The target is a bacterial transcriptional regulator of the Rrf2 family, or possibly one domain of it. Its binding site joins the loop from Met67 to Gly72 with helical surfaces around His19 and Gln134.

Target sequence: MSTNSRFTVAIHILTLLAHGGGEQMTSEYIAGSVNTHPVVIRRLLALLRDARLVTSQVGVGGGWQLMRSPKGITLRDIYRAVEGGPLFPLHSNTPNPRCPVGSTIQSALTGHFEEAQLALEKNLERTTVADLVQEVGALAR

Starting antibody Fv: VH: EVKLLESGGGLVQPGGSLKLSCAASGFTVGENDMNWVRQAPGKGLEWIGEIIAGRTTPNYTPSLKDKFIISRDNAKNTLYLQMIKVRSEDTALYYCVREPPDLPLFESWGQGTLVTVSA VL: QAVVTQESALTTSPGETVTLTCRSSTGAVTDGLFANWVQEKPDHLFTGLIGGTSIRAPGVPARFSGSLIGDKAALTITGAQTEDEAIYFCALYLRRAYVFGGGTKLTVL

Predicted structure:
């Protein structure tokens, strides 16, 4: 699994739940569709639950379902639920403060990286889970 | 108790402007998907547009996009419909409609406000 | 431009089961179109019945049910009652816009 697959798998989970018309699904059923281990699905579902995008119920016919209308869930909502940090993190160690470049490079980059992050998030706001359900339905025909 | 009360309708001349209000109680407009729907005399329903919970950019019926502006004021718990350069075919009852944030369901309807466009 | 088509009128009798349908010009109606059913009674009294294909609004009688039948959304009234005489609109969510059908006038004799 690549470091970026969590976002794609989370999108798949929510699109599958929306496609099912409100029917609850087990993590095992979802894992079958994604073609991955159920433990990967359960970890992502926990993140999505913490972000109030899904909920779970116990008992006969229990499982996972959407907590928000698919037309109100954007790719940005999913991105924020499952991605843990900035798109381009700065140096993990502080650069040498006695070097003119080392002492200033993080400050010089911060604005540029913030602009890139905002542009990405703006783009991700343009697509909803409802859009994806309809696109997937059109393509599968 | 969920209540929706439309106001601001009335007689307007062709080419004029009008701003309709929908005062909400029993729920928060910013946490729900809010819609405008109209019904011309003797006609069916026409969906005008929506503003989705937590979002600021409305969606519109494409042919109506340049005729209307949907907005809301969360502090006043009020949804608005700005009508631009009205024409006689804009004569209708205008309804505010609430969808809960977890389900695309036209659950709560106001009583409507009448807009009459006449020369 | 999408067109949503409903029967213009249907007649039933008290106690009978009647099914109203809702078809899209764009293809089969799936759960992803979030079919809605709305009831209009005199004078312009609108009640939301069903959303998301099959979910009843709170307080809507259990005799109203929503489903998909073939390529269409359907509203079924099991055991129709005289107060169910009304106009019934469906709406489908197509490319970020709801499109209403023309409505079905249900007469209960």
């Amino acid at each position: 699994m690549s470091t970026n697959s969590r976002f794609t798998v989370a999108i798949h989970i929510l699109t599958l739940l929306a496609h099912g018309g409100g029917e609850q699904m087990t993590s095992e059923y979802i894992a079958g569709s994604v073609n991955t281990h159920p433990v990967v699905i359960r970890r992502l579902l926990a993140l999505l639950r913490d972000a109030r995008l899904v909920t779970s119920q116990v008992g006969v016919g229990g499982g996972w379902q959407l907590m928000r209308s698919p037309k109100g869930i954007t790719l940005r909502d999913i991105y924020r639920a499952v991605e843990g940090g900035p798109l381009f993190p700065l140096h993990s160690n502080t650069p040498n403060p006695r070097c003119p470049v080392g002492s200033t490079i993080q400050s010089a980059l911060t604005g540029h990286f913030e602009e890139a992050q905002l542009a990405l998030e703006k783009n991700l706001e343009r697509t909803t889970v409802a859009d994806l359900v309809q696109e997937v339905g059109a393509l599968a025909r | 108790e969920v209540k929706l009360l439309e106001s601001g309708g009335g007689l307007v001349q062709p080419g004029g402007s009008l701003k309709l209000s929908c005062a909400a109680s029993g729920f928060t407009v910013g946490e729900n998907d809010m819609n405008w729907v109209r019904q011309a005399p003797g006609k069916g329903l026409e969906w005008i547009g929506e503003i989705i919970a937590g979002r600021t950019t409305p969606n519109y019926t494409p042919s109506l996009k340049d005729k209307f502006i949907i907005s809301r004021d969360n502090a006043k718990n009020t949804l608005y419909l700005q009508m631009i350069k009205v024409r006689s075919e804009d004569t209708a009852l205008y309804y505010c409609v609430r969808e809960p944030p977890d389900l695309p369901l036209f659950e709560s309807w106001g009583q409507g406000t009448l807009v009459t466009v006449s020369a | 431009q999408a067109v949503v088509t409903q029967e213009s009128a249907l007649t039933t009798s008290p106690g009978e089961t009647v099914t109203l349908t809702c078809r899209s010009s764009t293809g089969a109606v799936t759960d992803g179109l979030f079919a809605n059913w709305v009831q209009e009674k005199p004078d312009h009294l609108f009640t939301g019945l069903i959303g998301g294909t099959s979910i009843r609004a709170p307080g809507v009688p259990a005799r109203f049910s929503g489903s998909l039948i073939g390529d269409k959304a359907a509203l079924t009234i099991t055991g129709a009652q005289t107060e169910d005489e009304a106009i019934y609109f469906c709406a489908l969510y197509l490319r970020r816009a709801y499109v209403f059908g023309g409505g079905t006038k249900l007469t209960v004799l």

All structures and outcomes here are computed, with each change judged from a predicted interface rather than measured. Numbering runs sequentially along each chain, and residues without a VH or VL prefix are the target's. VH positions 30–33, 50–58 and 99–105 lie in CDR-H1, H2 and H3; VL positions 30–34, 55 and 93–98 lie in CDR-L1, L2 and L3.

Initially, VH Asp33, Glu50 and Glu99 form salt bridges with Lys71, while VL loops reach Asp131 and Gln134. This design is the first running best, against which mutants are compared.

What happens with VH I52V, VH L103P and VL Y98H? The ranking hardly moves, so the start stays. VH Val52 packs against Lys71 as isoleucine did, and VL His98 turns a glancing contact with that lysine into a hydrogen bond. VH Pro103 gives up a faint touch on Ser69, and contacts elsewhere come and go.

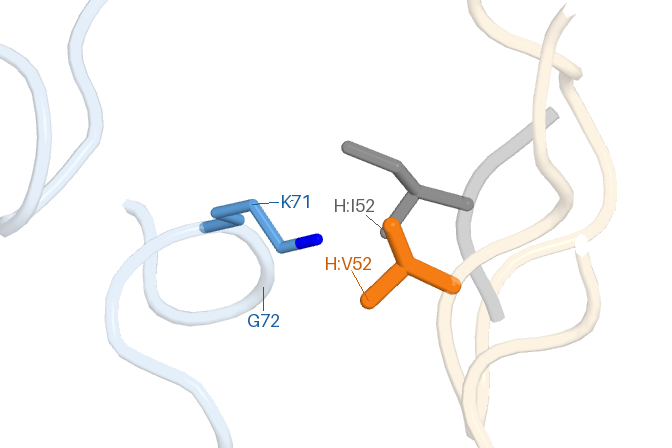
VH I52V beside Lys71 and Gly72, with the old side chain gray, the new one orange and target residues blue. Throughout, dashed lines are the polar contacts of just the one model drawn; a bond that most other predictions lack is treated as absent in the text.

How do VH E50L, VH L103S, VL D31S and VL R95T fare? The mutant ranks far lower, with no reliable placement on the target. Leucine cannot replace VH Glu50's salt bridge to Lys71, a plausible cause, although the other mutations disturb residues touching Ser69, Gly21 and Gln134.

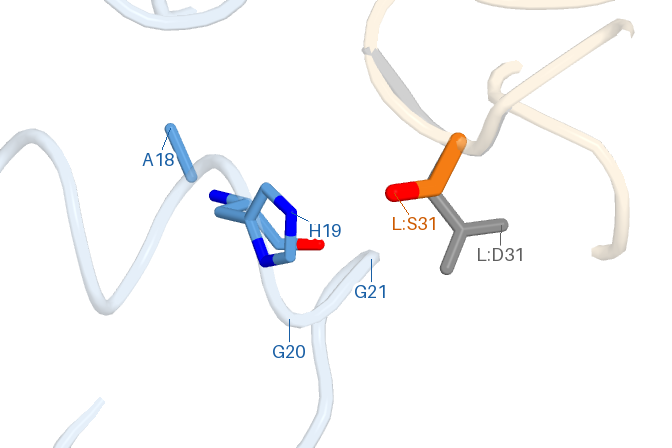
VL D31S near His19 and Gly21, laid onto the earlier design's pose.

What about VH N32Y with VL Y93W? The modelled interface deteriorates sharply, and its geometry becomes uncertain. VH Asn32 had no stable contact, whereas VL Tyr93 lay against Lys71 and bonded to Gln134 through its backbone. Both side chains grow, but this pair cannot show whether either alone is harmful.

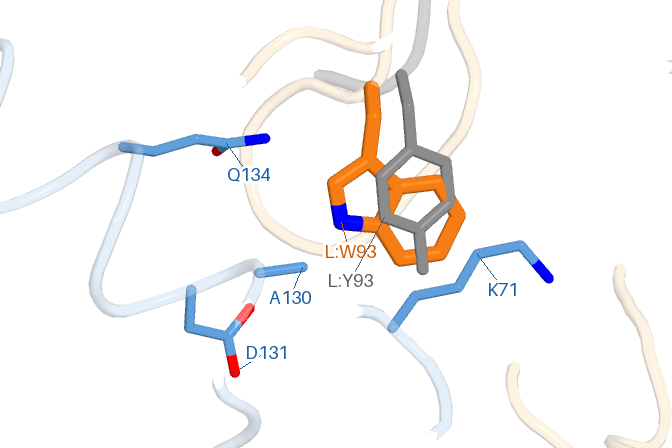
VL Y93W among Lys71, Ala130, Asp131 and Gln134.

And VH D102N with VL I55K? This mutant ranks higher and becomes the running best. VH Asp102 only grazed Met67 through Ser69, while asparagine settles against Leu66 and Met67, perhaps because a neutral amide is easier to bury. VL Lys55 newly brushes Gly21, and VH Pro104 meets Pro70. Either mutation could be responsible.

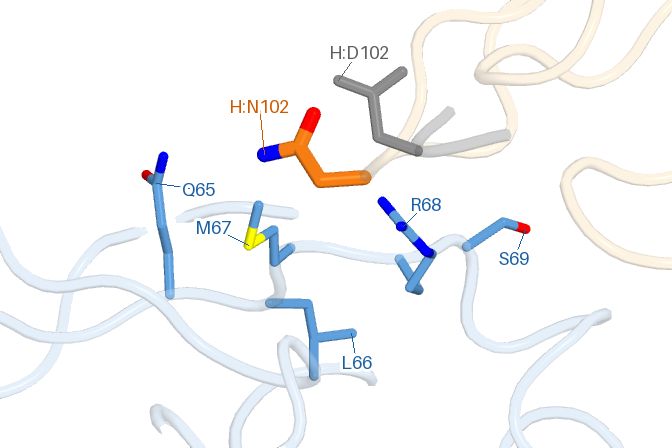
VH D102N beside the stretch from Gln65 to Ser69.

What follows from VH D33E, VH N102R, VL D31G and VL Y93F? The ranking drops steeply, and no dependable pose emerges. VH Asp33 had engaged both Ser69 and Lys71, an arrangement a longer acid may not fit. The other mutations alter residues resting on Leu66, His19 and Lys71, so the cause stays open.

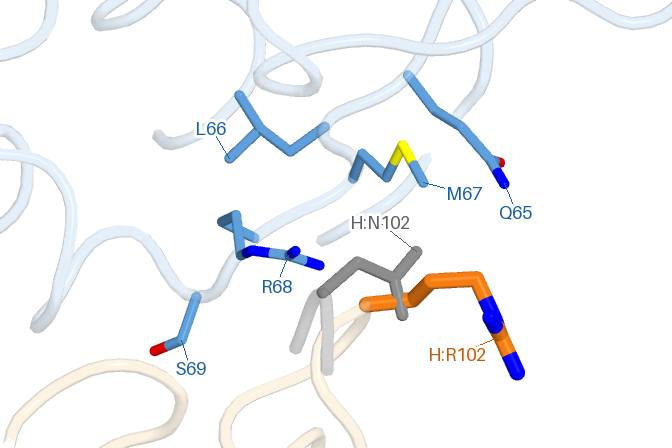
VH N102R near Leu66 and Met67, laid onto the earlier design's pose.

How does VL Y93W do alongside VH N32H and VL D31N? The modelled interface improves, and all three are kept. VL Asn31 hydrogen-bonds to His19's backbone, where aspartate only packed against that residue; an amide can donate such a bond. VL Trp93 still covers Lys71, though its Gln134 bond lapses, and VH His32 makes no lasting contact. Tryptophan is evidently acceptable here, casting suspicion on VH Tyr32 in the earlier pair.

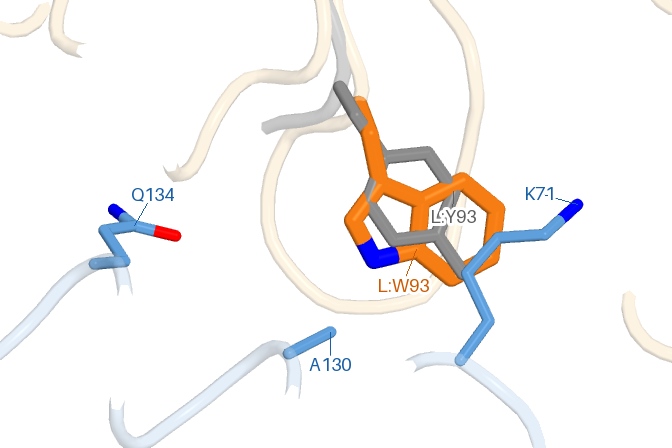
VL Y93W with Lys71, Ala130 and Gln134.

What do VH E50L, VH N102F and VL R95K bring? A much lower ranking, without a trustworthy pose. The old residues bridged to Lys71, bonded to Leu66's backbone and bridged to Glu135, respectively. VH Leu50 has now accompanied two collapses, suggesting that Lys71 needs the acid, without proving it.

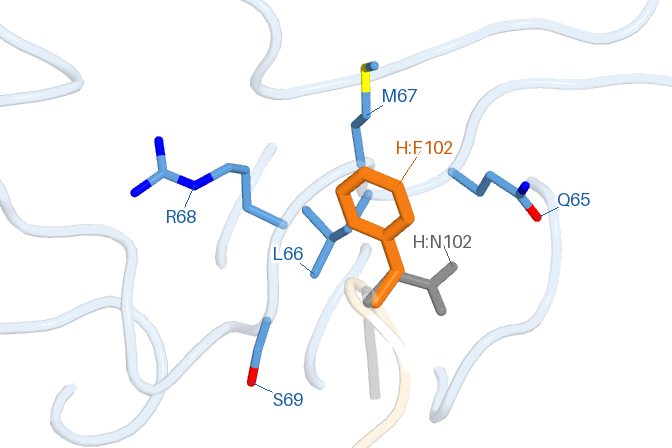
VH N102F near Leu66 and Met67, laid onto the earlier design's pose.

Does VL L94Y alone make a difference? The modelled interaction gets stronger, giving a new running best. Leucine had no persistent contact, and tyrosine merely skims Gln134. The gain belongs to this mutation, but so light a contact hardly explains it.

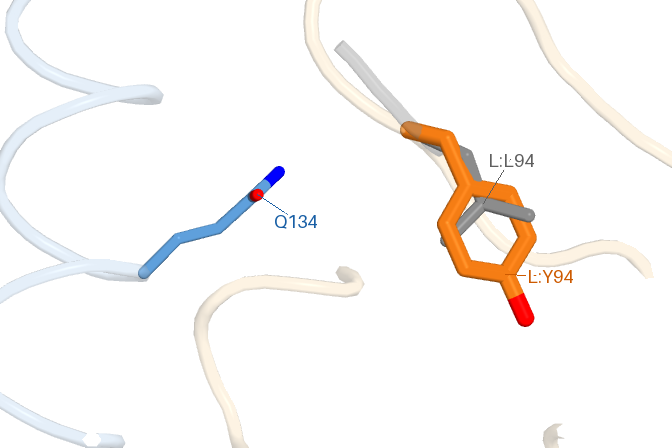
VL L94Y beside Gln134.

Where do VH R55K, VH P101Y, VH L103R and VL L33F lead? To a far weaker modelled interaction. None of the new residues holds a contact, so the light touch on Gly72, the backbone bond to Ser69 and the packing on Gly21 and Gln134 all disappear. Replacing rigid VH Pro101 may reshape CDR-H3, among other possible causes.

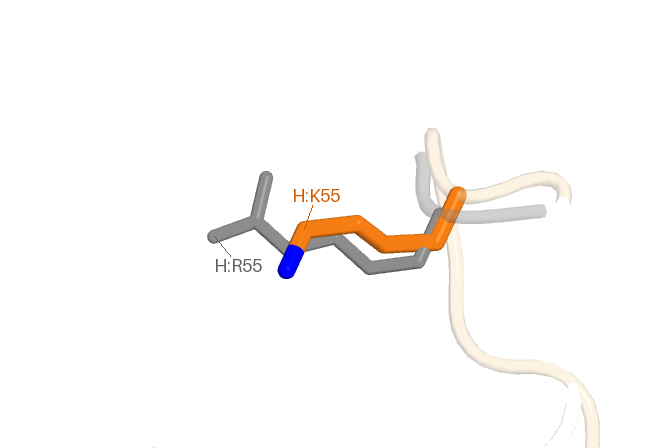
VH R55K, with the old binder laid onto the new pose and no target residue close enough to draw.

What of VH L103V, VH L105F and VL R95K? The mutant ranks about level and is not adopted. VH Val103 rests on Gly21 as leucine did, and VH position 105 remains out of contact. VL Lys95 loses arginine's salt bridges to Asp131 and Glu135, which therefore look dispensable.

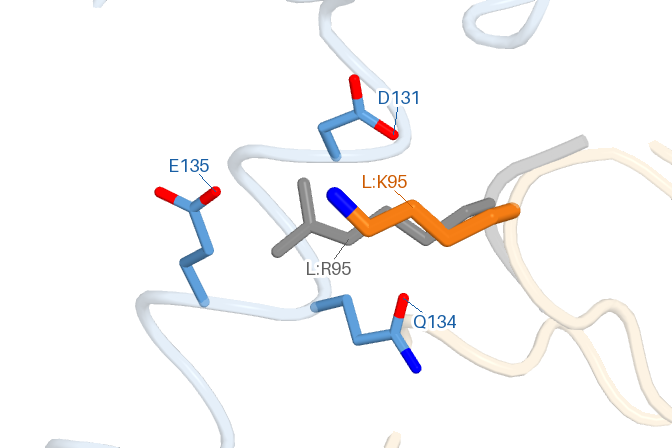
VL R95K near Asp131, Gln134 and Glu135.

How about VH G30N, VH N102S, VL K55R and VL R96K? The modelled interface deteriorates. The shorter VH Ser102 keeps Met67 but loses Leu66, and VL Lys96 drops arginine's bonds to Asp131 and the Arg126 backbone. VL Arg55 gains a bond to Gly22's backbone, while VH position 30 stays clear. Either loss might matter.

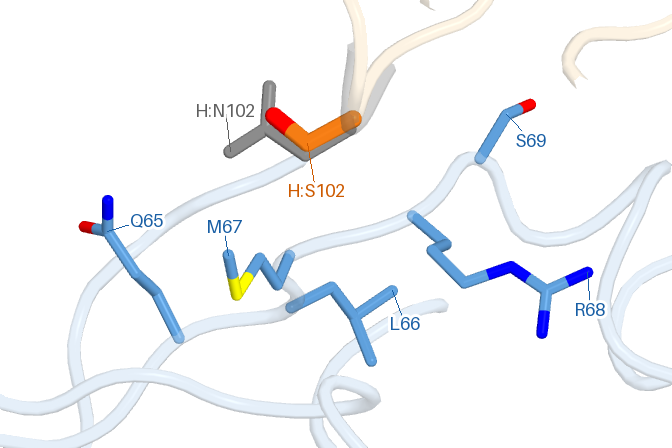
VH N102S beside Leu66 and Met67.

What results from VH H32Y, VH N102W, VL Y94A and VL R96K? This mutant ranks much lower. VH Trp102 touches Leu66 but forfeits the hydrogen bond and Met67. VL Ala94 removes the helpful tyrosine, and VL Lys96 again disengages. VH Tyr32 makes no stable contact, yet appears in a second steep decline.

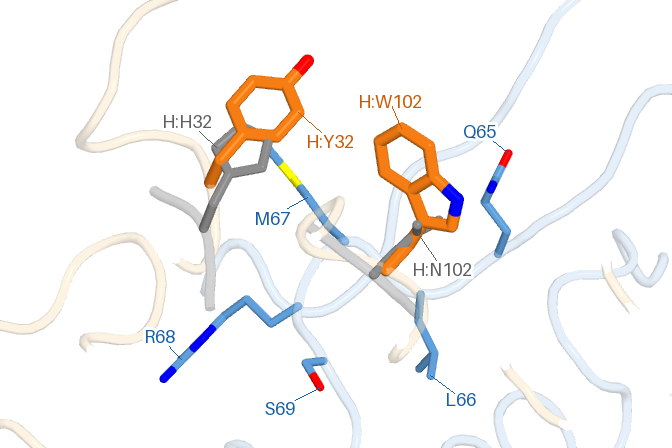
VH N102W and VH H32Y, shown with Gln65 through Ser69.

What does VL R96K do by itself? The ranking is essentially unchanged, and arginine stays. Lysine loses the links to Arg126 and Asp131 at little apparent cost, so the two preceding declines probably owe more to their other mutations.

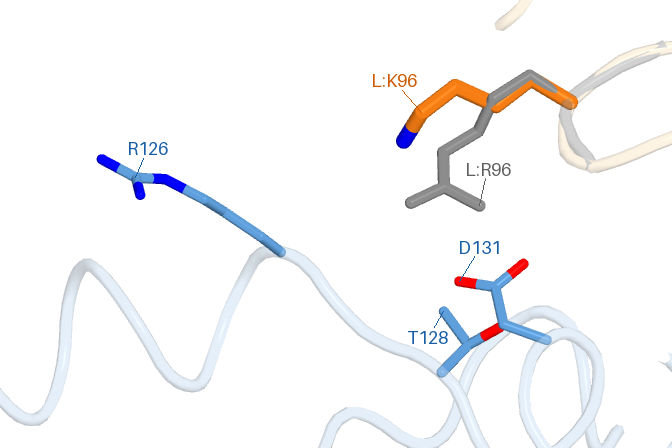
VL R96K near Arg126, Thr128 and Asp131.

How do VL T30P and VL L33V play out? The modelled interaction weakens greatly. VL position 30 loses its slight reach to Gly137 and Arg141, position 33 leaves Gln134, and VL Asn31's bond to His19 goes too. Proline and branched valine both restrict the backbone and may distort CDR-L1.

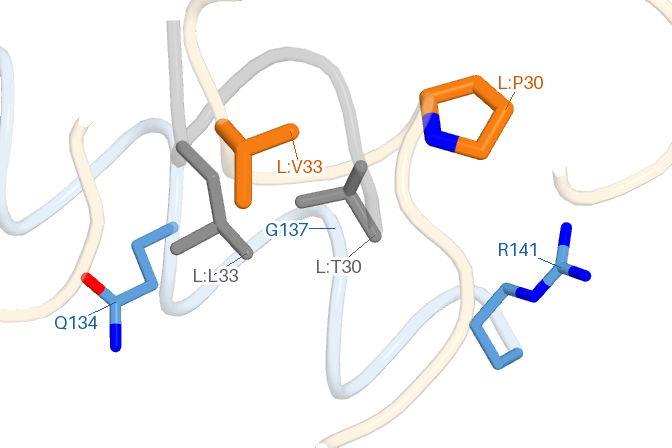
VL T30P and VL L33V near Gln134, Gly137 and Arg141.

Does VH R55Q change anything? The mutant ranks much the same and is set aside. Arginine brushed Gly72 and Thr74, and glutamine brushes just Gly72, so charge seems unimportant at this edge.

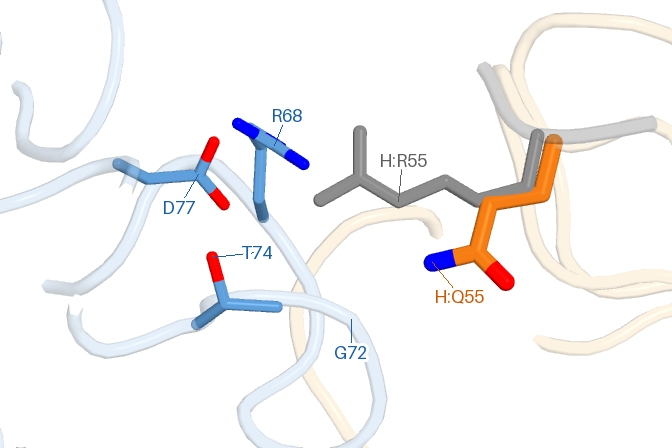
VH R55Q with Arg68, Gly72, Thr74 and Asp77.

What comes of VH P58I, VH L103V, VL L33N and VL R95K? The mutant ranks higher and takes over as the running best. The contacts do not explain why: VH Ile58 has none that lasts, VH Val103 and VL Asn33 loosen on Gly21 and Gln134, and VL Lys95 gives up its salt bridges. Since VH L103V and VL R95K appeared in a level mutant earlier, the other two are likelier contributors.

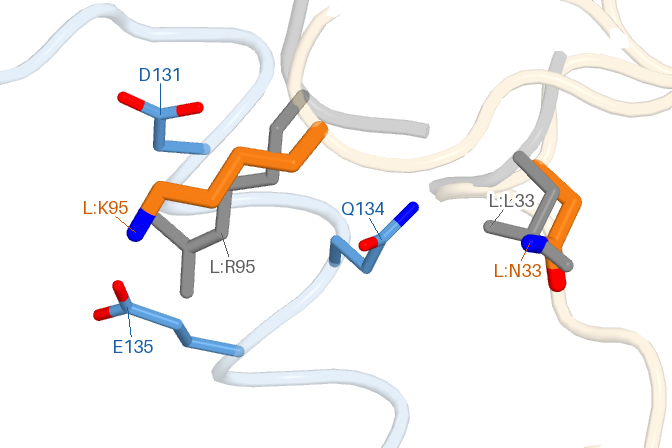
VL R95K and VL L33N near Asp131, Gln134 and Glu135.

And VH E50D, VL F34Y and VL R96K? The modelled interface deteriorates markedly. VH Asp50 still bridges to Lys71, and VL Lys96 keeps Asp131 but loses Arg126. VL Tyr34 retains Pro70 and Ala130 but loses Val133. Its hydroxyl may suit this nonpolar patch poorly, or the shorter acid may strain the fit.

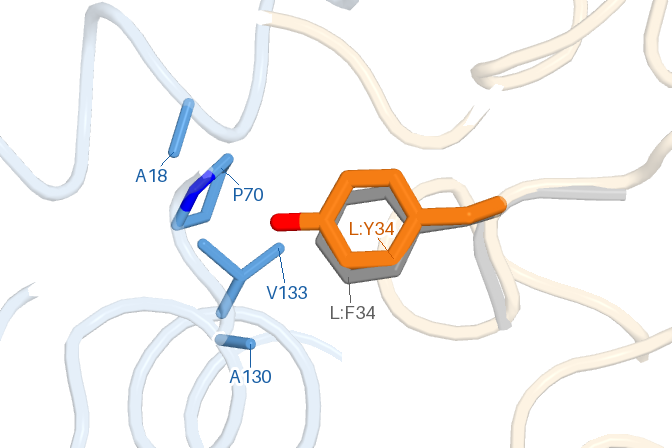
VL F34Y among Ala18, Pro70, Ala130 and Val133.

The overall best carries VH N32H, P58I, D102N and L103V with VL D31N, L33N, I55K, Y93W, L94Y and R95K. It ranks far above the start, with a confidently predicted interface.

Final sequence: VH: EVKLLESGGGLVQPGGSLKLSCAASGFTVGEHDMNWVRQAPGKGLEWIGEIIAGRTTINYTPSLKDKFIISRDNAKNTLYLQMIKVRSEDTALYYCVREPPNVPLFESWGQGTLVTVSA VL: QAVVTQESALTTSPGETVTLTCRSSTGAVTNGNFANWVQEKPDHLFTGLIGGTSKRAPGVPARFSGSLIGDKAALTITGAQTEDEAIYFCALWYKRAYVFGGGTKLTVL

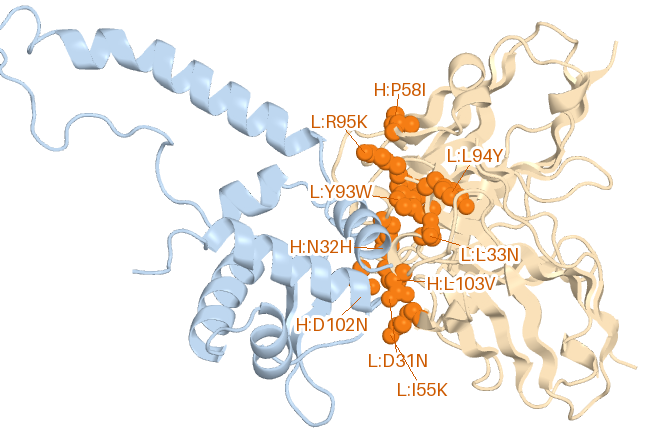
The final complex, with the target pale blue, the binder pale orange and side chains that differ from the start as orange spheres.

For this target, the predictions favor surrounding Lys71 with the acids VH Asp33, Glu50 and Glu99 and the aromatics VL Trp93 and Tyr98. They favor VH Pro101 bonding through its backbone to Ser69, neutral amides at VH 102 and VL 31 facing Leu66 and His19, and nonpolar VL Phe34 against Pro70, Ala130 and Val133. VL Tyr94 is the only gain isolated by a single mutation, while arginine at VH 55 and VL 96 appears replaceable despite its contacts.

Changes to avoid, on the weaker evidence of combined mutations, are altering VH Asp33, Glu50 or Pro101, placing bulky residues at VH 102 or tyrosine at VH 32 or VL 34, and constraining CDR-L1 with proline and valine.